Client: What is the target?

Consultant: It is a bacterial VOC domain-containing protein, possibly just one domain of it.

Client: Here is its sequence: MIEPRIDHVGLNVSDLEESIEFYSLLFGFHVIEKWDEPKQAFVGKDRVVLGLMESPDYNFRSYTKAHIAFPCRPSAFGGIVDKVNELASEIVSGPKSQRGGESILFRDPSGNILEVCYPALIEAENET

And here is the starting design, an 80-residue minibinder: SNAERLAALVSGRGTAEDYRAVVRGTIEDPLTLYLTRVTRNQAKLAAKEAREAGDTEELRRQQSVARTAQGLLDEAKRLQ

Computed backbone of the complex, before any changes:
């Protein structure tokens, strides 16, 4: 039997080193594995992994609402907003009240849309 | 802050002190490195868009931003 779960999410990025730095500064992600041909990397922390695939002409600013959402503790939300501003990221929506908590949508440096929000829709596996 | 110093440098209002601080920050501070690199890359994109639109004034402005940011990155690398 196969129980589907997300192993990783793949993103096009315009500059691999720029995006590695961004996700390190924003989420503390580290490089899991990196290649030069094709130029790409897996970055992540704990049970979260992104695949970053370099495409130099990529700029994700066309019409779409596709995004990846990451949960945070309520007490961490303000600090995340501060980091988004420090990184000079484009805010797409919020900070706003949503689902009894808060949400912010913003772009990574390649234009991909991210969300940070609480409360989580999915409970953590380790509840200790 | 180095973000403010970088902004001053790319707009032509920066001082020699701003230049030295951002170069040092690009060597020593991951946030300053990131902001300098993203400034260069966004200026390159904006210059491409201005060229395609025939906006000569914007093209020159964005090319100047990109050159300034690239110069900071190059100087930081040279000093490492």
């Amino acid at each position: 039997m196969i129980e589907p779960r997300i192993d990783h999410v793949g993103l096009n990025v315009s500059d691999l080193e720029e995006s590695i730095e961004f996700y390190s500064l924003l989420f503390g992600f580290h490089v899991i594995e990196k290649w030069d041909e094709p130029k790409q990397a897996f970055v992540g922390k704990d049970r979260v992994v992104l695949g970053l695939m370099e495409s130099p002409d990529y700029n994700f600013r066309s019409y779409t609402k596709a995004h990846i959402a990451f949960p945070c503790r309520p007490s961490a939300f303000g600090g995340i907003v501060d980091k988004v501003n420090e990184l000079a990221s484009e805010i797409v929506s919020g900070p706003k009240s949503q689902r009894g908590g808060e949400s912010i949508l913003f772009r990574d440096p390649s234009g991909n849309i991210l969300e940070v929000c609480y409360p989580a829709l999915i409970e953590a596996e380790n509840e200790t | 802050s180095n973000a403010e110093r970088l902004a001053a440098l790319v707009s032509g209002r920066g001082t020699a002190e701003d230049y030295r601080a951002v170069v040092r920050g690009t060597i020593e501070d991951p946030l300053t490195l990131y902001l300098t690199r993203v400034t260069r890359n966004q200026a390159k994109l904006a210059a491409k868009e201005a060229r395609e639109a025939g906006d000569t004034e914007e093209l020159r402005r964005q090319q100047s931003v990109a050159r300034t940011a690239q110069g900071l990155l190059d100087e930081a690398k040279r000093l490492q």

Where does it sit?

Consultant: Its third helix lies across a site formed by target helices, carrying E18, E21, F22, L25 and L87, and by loops carrying D15, N59 and P109. All structures and outcomes here are computed, so experiments could tell a different story.

Client: Each trial mutates the current lead, initially the starting design. What does L35M do?

Consultant: It is predicted to leave binding about the same, so it is not kept. Methionine rests against target L87 as leucine does, one hydrophobic side chain replacing another. Binder R37 also picks up target E17.

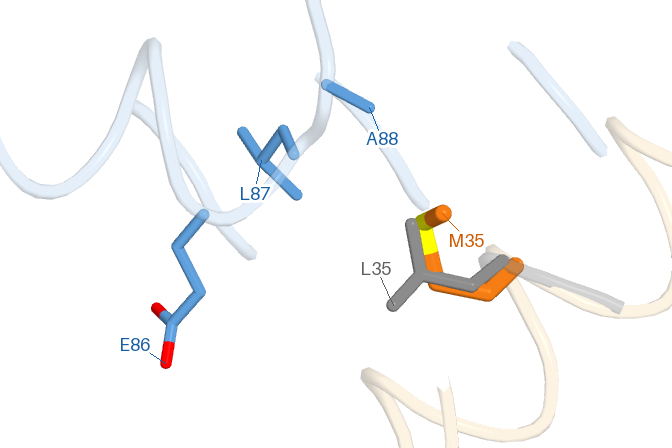
L35M near target E86, L87 and A88, with the old side chain gray, the new one orange and target residues blue. Only one of the repeated predictions is pictured each time, with dashes for its possible hydrogen bonds; the text goes by what most predictions agree on, which may be fewer bonds.

Client: What about Q42R?

Consultant: Q42R is predicted to improve binding and gives us a new lead. Glutamine hydrogen-bonds to the backbone of target P109, whereas arginine reaches that of A88. Its length and positive charge may suit this acidic site.

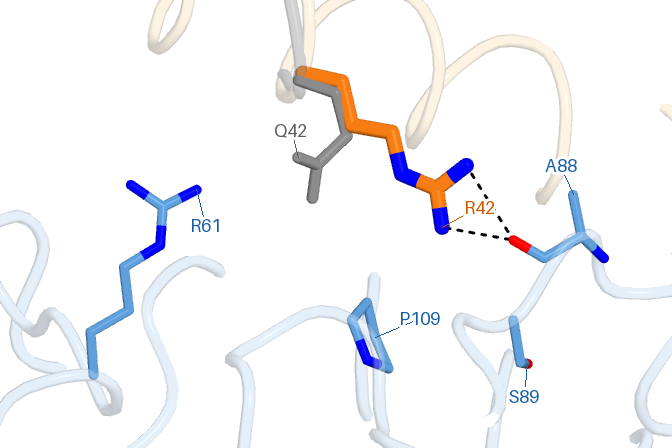
Q42R with target R61, A88, S89 and P109.

Client: And L33R/T39Q?

Consultant: Expected affinity hardly moves, and the lead stays. Arginine keeps leucine's contact with target E21 and adds a salt bridge, while neither residue at binder position 39 steadily touches the target. An exposed charge pair may gain little over contact with water.

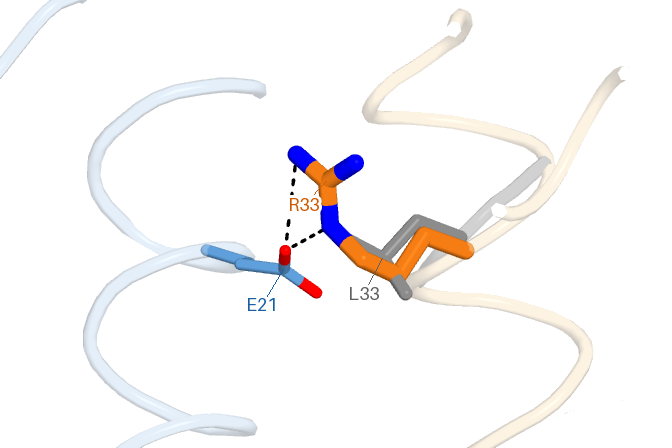
L33R beside target E21.

Client: How does L31F/R37Y fare?

Consultant: It is far less likely to bind, by the model, and is dropped. In the lead, L31 touches target E86, while R37 lies against E17 and E18 and forms a salt bridge with E21. The variant has no reliable placement. Lost charge pairing or aromatic bulk could be responsible.

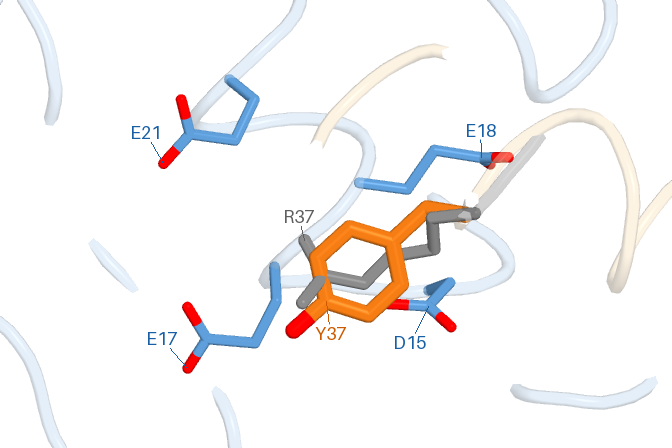
R37Y with target D15, E17, E18 and E21.

Client: What happens with N41S/R42T?

Consultant: The pair is expected to reduce affinity sharply, so the lead stands. Asparagine hydrogen-bonds to target D15 and E18, but serine holds only E18, and threonine loses arginine's bond to A88. Binder R40 also loses its salt bridge to D15, and R37 its contact with E18. The shorter side chains probably fall short of their partners.

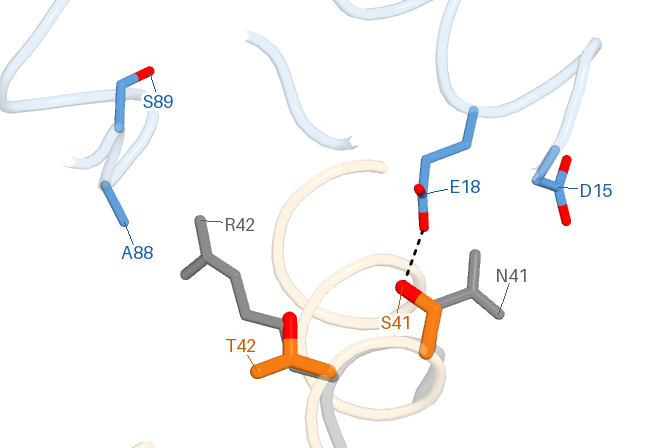
N41S/R42T with target D15, E18, A88 and S89.

Client: What does Y34R do?

Consultant: It is predicted to impair binding severely and is set aside. Tyrosine nestles among target E18, E21, F22, L25, L87 and P109, and with arginine the model finds no convincing pose. This largely hydrophobic pocket probably favors a ring over a buried charge, despite the glutamates at its rim.

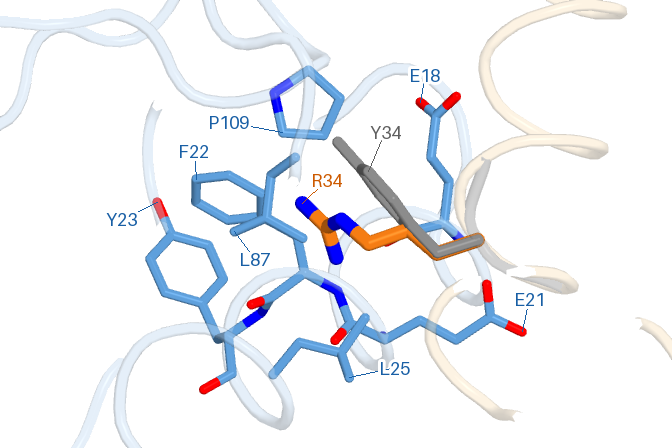
Y34R laid onto the earlier design's pose, with target E18, E21, F22, Y23, L25, L87 and P109.

Client: And L35M, now alongside R42?

Consultant: Predicted binding is essentially unchanged, so leucine stays. Methionine keeps the contact with target L87 and extends to A88, without evident benefit.

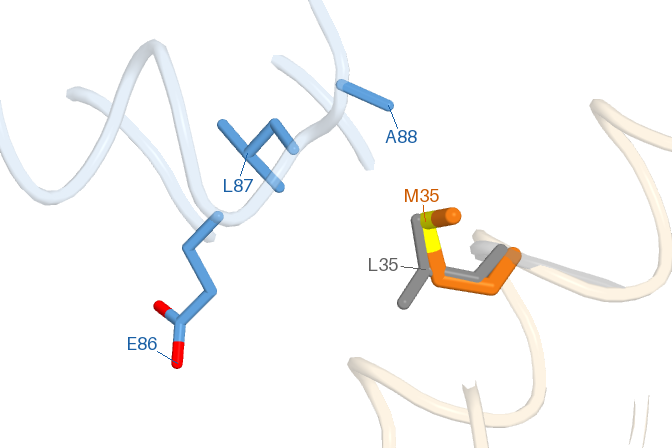
L35M beside target E86, L87 and A88.

Client: What about L33K/V38H?

Consultant: This pair is expected to enhance affinity, and both mutations join the lead. Lysine adds a salt bridge to leucine's contact with target E21. Where valine simply leans on E18, histidine hydrogen-bonds to it and touches P109, which binder Y34 relinquishes. Both suit an acidic surface, though their contributions cannot be separated.

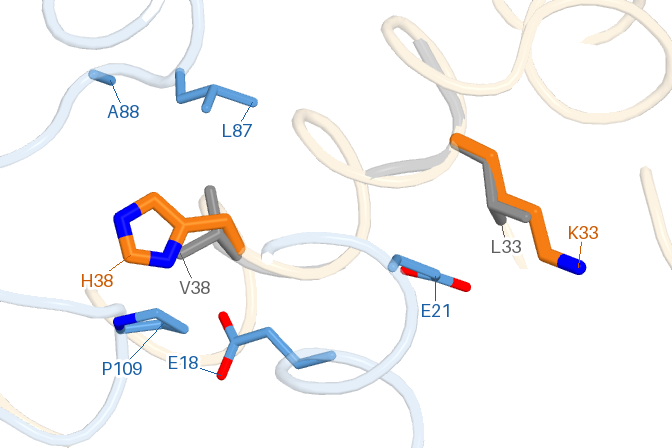
V38H/L33K with target E18, E21, L87, A88 and P109.

Client: How about L35D/R37Y?

Consultant: It is predicted to diminish binding greatly and is not kept. The lead has L35 against target L87 and R37 along E17, E18 and E21, but the variant cannot be placed with confidence. Aspartate would put charge beside a hydrophobic residue, and tyrosine cannot form the E21 salt bridge, so either could hurt.

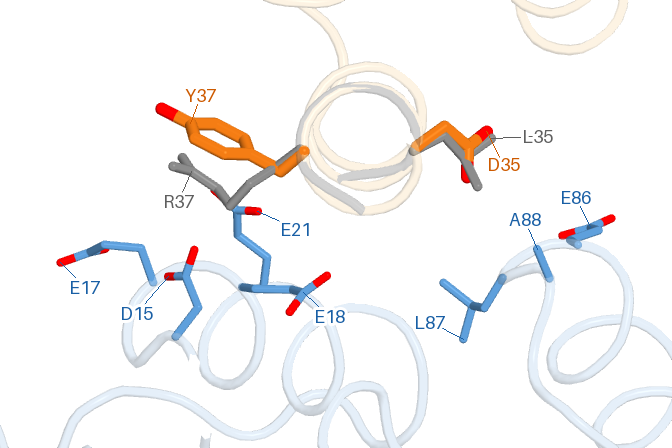
R37Y/L35D laid onto the earlier design's pose, with target D15, E17, E18, E21, E86, L87 and A88.

Client: And L31S/N41V?

Consultant: By the model, that variant is much less likely to bind, so we keep the lead. No dependable pose emerges. Serine offers less surface than leucine for target E86, and valine's side chain cannot make asparagine's hydrogen bonds to D15 and E18. Both losses may contribute.

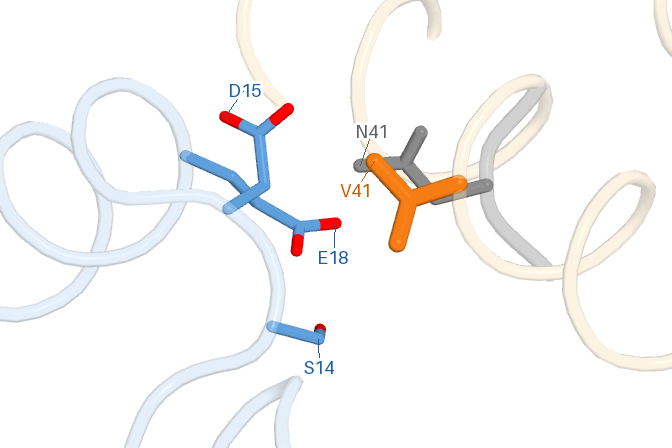
N41V with target S14, D15 and E18.

Client: What does R42F do?

Consultant: It is expected to reduce affinity, so arginine stays. In this lead R42 only grazes target A88, and phenylalanine finds no lasting partner, although binder H38 gains packing against E18. The contacts explain little, but losing a positive charge near an acidic site may matter.

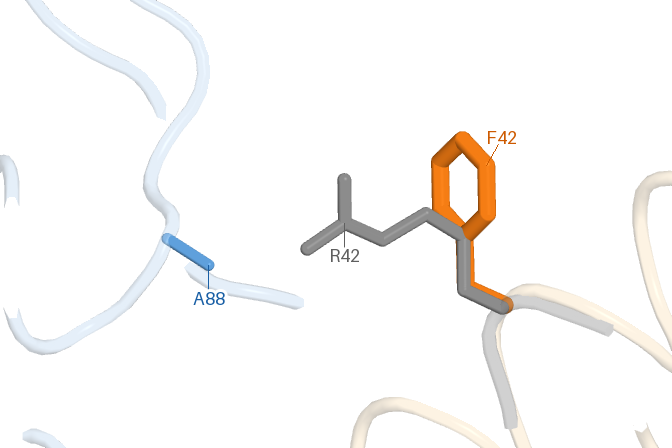
R42F near target A88.

Client: What about K33R/L45R?

Consultant: The model predicts similar binding, and neither is adopted. R33 pairs with target E21 as lysine does, and R45 touches N59 as leucine does. Binder Y34 regains P109 while R37 loses its E21 salt bridge, changes that may offset each other.

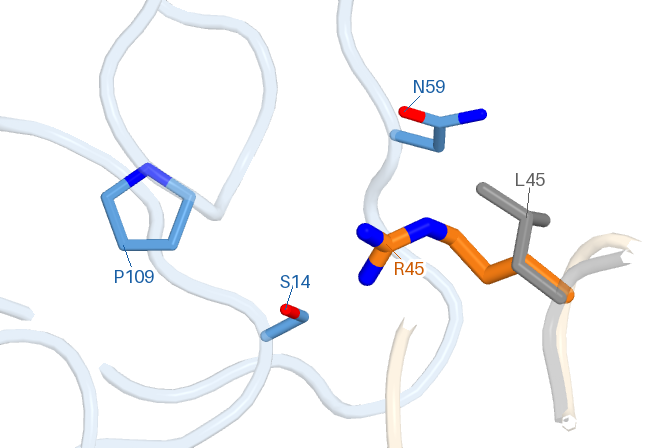
L45R with target S14, N59 and P109.

Client: And L45V/E49P?

Consultant: Affinity is expected to hold roughly steady, and the lead is unchanged. Valine only brushes target N59, where leucine sits against it, and proline loses glutamate's faint contact with the same residue. Even a helix-disrupting proline is tolerated, suggesting that this end contributes little.

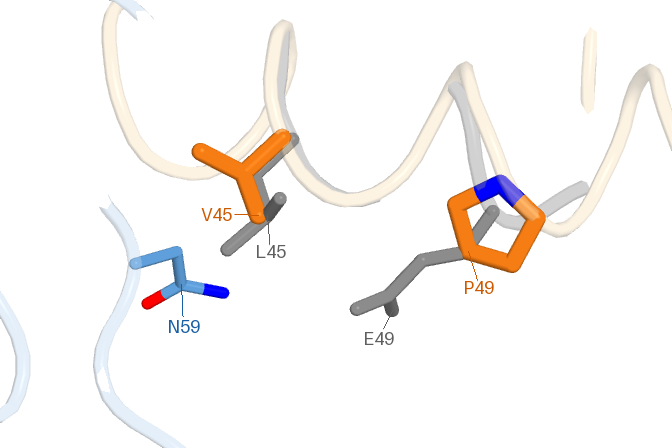
L45V/E49P near target N59.

Client: How does K33E/R37E fare?

Consultant: It is predicted to impair binding heavily and is discarded. Both salt bridges to target E21 disappear. Binder E33 now sits close to E21, and binder E37 close to D15 and E21. Repulsion between like charges is the likely cause, and added packing of binder H38 on E18 does not compensate.

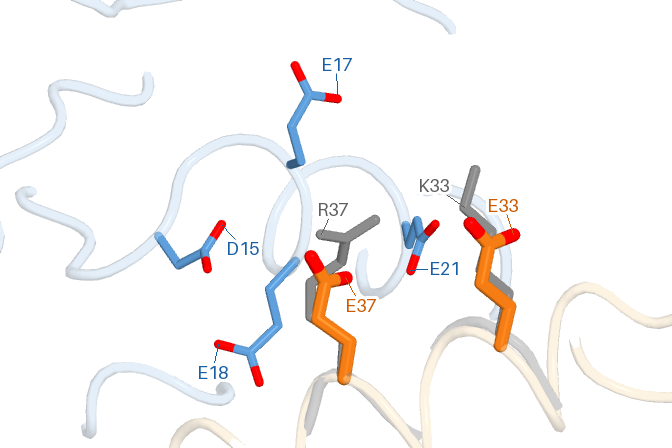
R37E/K33E with target D15, E17, E18 and E21.

Client: What happens with R60A?

Consultant: It makes no appreciable difference to predicted binding and is not kept. This position is on the binder's fourth helix, where neither arginine nor alanine has a lasting target contact.

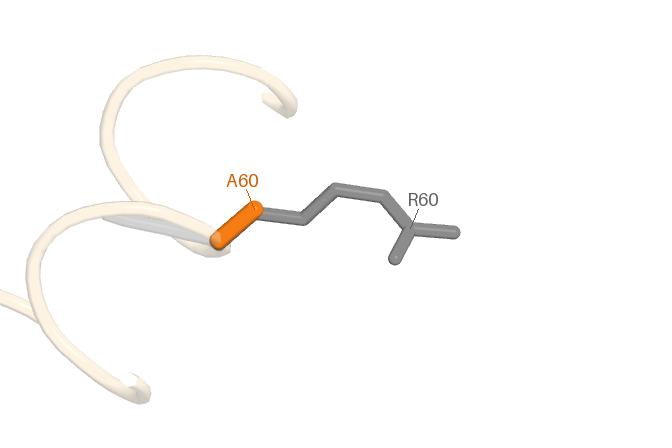
R60A, with no target residue close enough to draw.

Client: What about L35M/E49D?

Consultant: The pair is predicted to boost binding greatly and becomes the current lead. Methionine touches target L87 just as leucine does, and aspartate gives up glutamate's marginal contact with N59, so the contacts do not explain the gain. L35M alone was neutral on earlier leads, but that does not establish E49D as the cause.

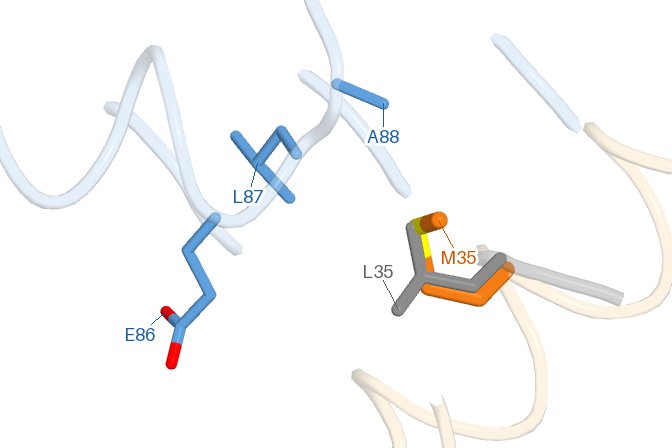
L35M next to target E86, L87 and A88.

Client: And R37M/R40P?

Consultant: Expected affinity is greatly reduced, so neither carries forward. Methionine still lies along target E17, E18 and E21 but has no charge for the salt bridge, and proline loses R40's bridge to D15. Binder L31 also leaves target L25, and M35 leaves L87, perhaps because proline distorts the helix.

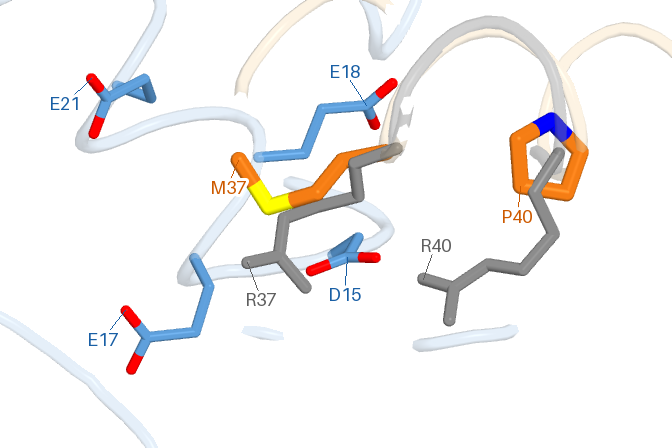
R37M/R40P with target D15, E17, E18 and E21.

Client: What does K33E/R42F do?

Consultant: It is predicted to diminish binding markedly, and the lead stands. Glutamate replaces lysine's packing against target E21 with a like charge nearby. Phenylalanine loses arginine's light touch on N59, and binder L31 slips off L25. R42F alone was unfavorable earlier, and repulsion probably adds to that.

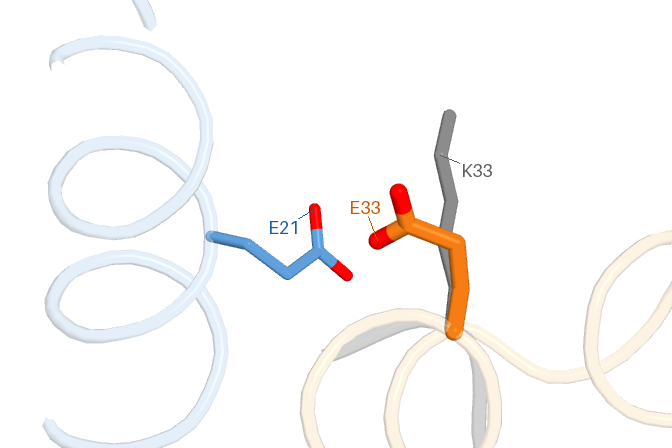
K33E beside target E21.

Client: How about M35L/H38V?

Consultant: Restoring these starting residues makes the design far less likely to bind, by the model, so it is not adopted. Leucine keeps methionine's contact with target L87, but valine merely packs against E18, without histidine's hydrogen bond or P109 contact. Binder R42 regains its bond to the A88 backbone, to no avail. Losing histidine is a plausible cause, though not an isolated one.

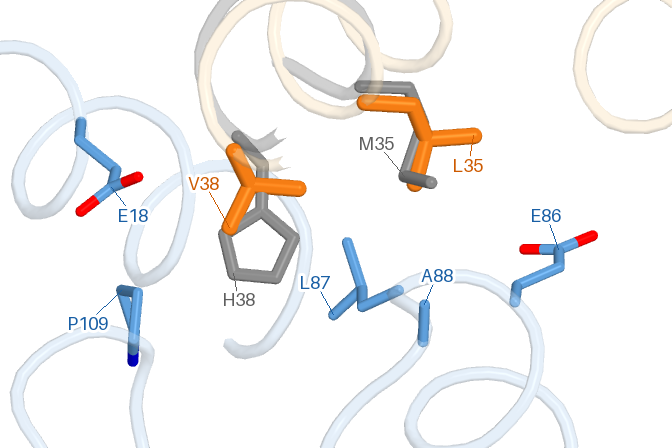
H38V/M35L with target E18, E86, L87, A88 and P109.

Client: Which design is best overall?

Consultant: The one carrying L33K/L35M/V38H/Q42R/E49D. It has a confidently modelled interface and is far more likely to bind than the start, by the model.

Its sequence is: SNAERLAALVSGRGTAEDYRAVVRGTIEDPLTKYMTRHTRNRAKLAAKDAREAGDTEELRRQQSVARTAQGLLDEAKRLQ

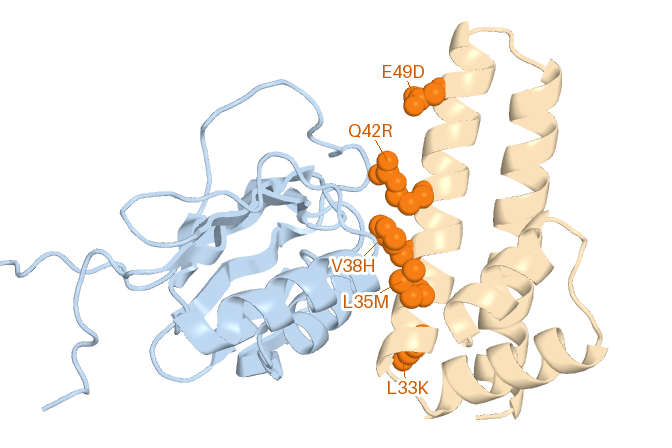
The whole final complex, with the target pale blue, the binder pale orange and side chains that differ from the start as orange spheres.

Client: So what does this target want from a binder?

Consultant: The predictions favor a helix with a hydrophobic anchor surrounded by positive charges and hydrogen-bond donors. The anchor is binder Y34, set against target F22, L25 and L87, with hydrophobic L31 and M35 alongside. On the acidic side, they favor R37 pairing with target E21, R40 with D15, H38 hydrogen-bonding to E18, and N41 bridging D15 and E18. Most of that evidence comes from paired mutations, so individual contributions are uncertain.

Lysine or arginine suits binder position 33, and arginine is preferred at 42, although it has no firm contact in the final model. Positions 39, 45 and 60 appear tolerant, while any benefit of D49 is unexplained.

The predictions argue against arginine in place of the tyrosine anchor and phenylalanine at 42. With less certainty about each mutation, they also disfavor acidic residues at 33, 35 or 37, uncharged residues at 37, serine or valine at 41, and proline at 40, in the middle of the binding helix.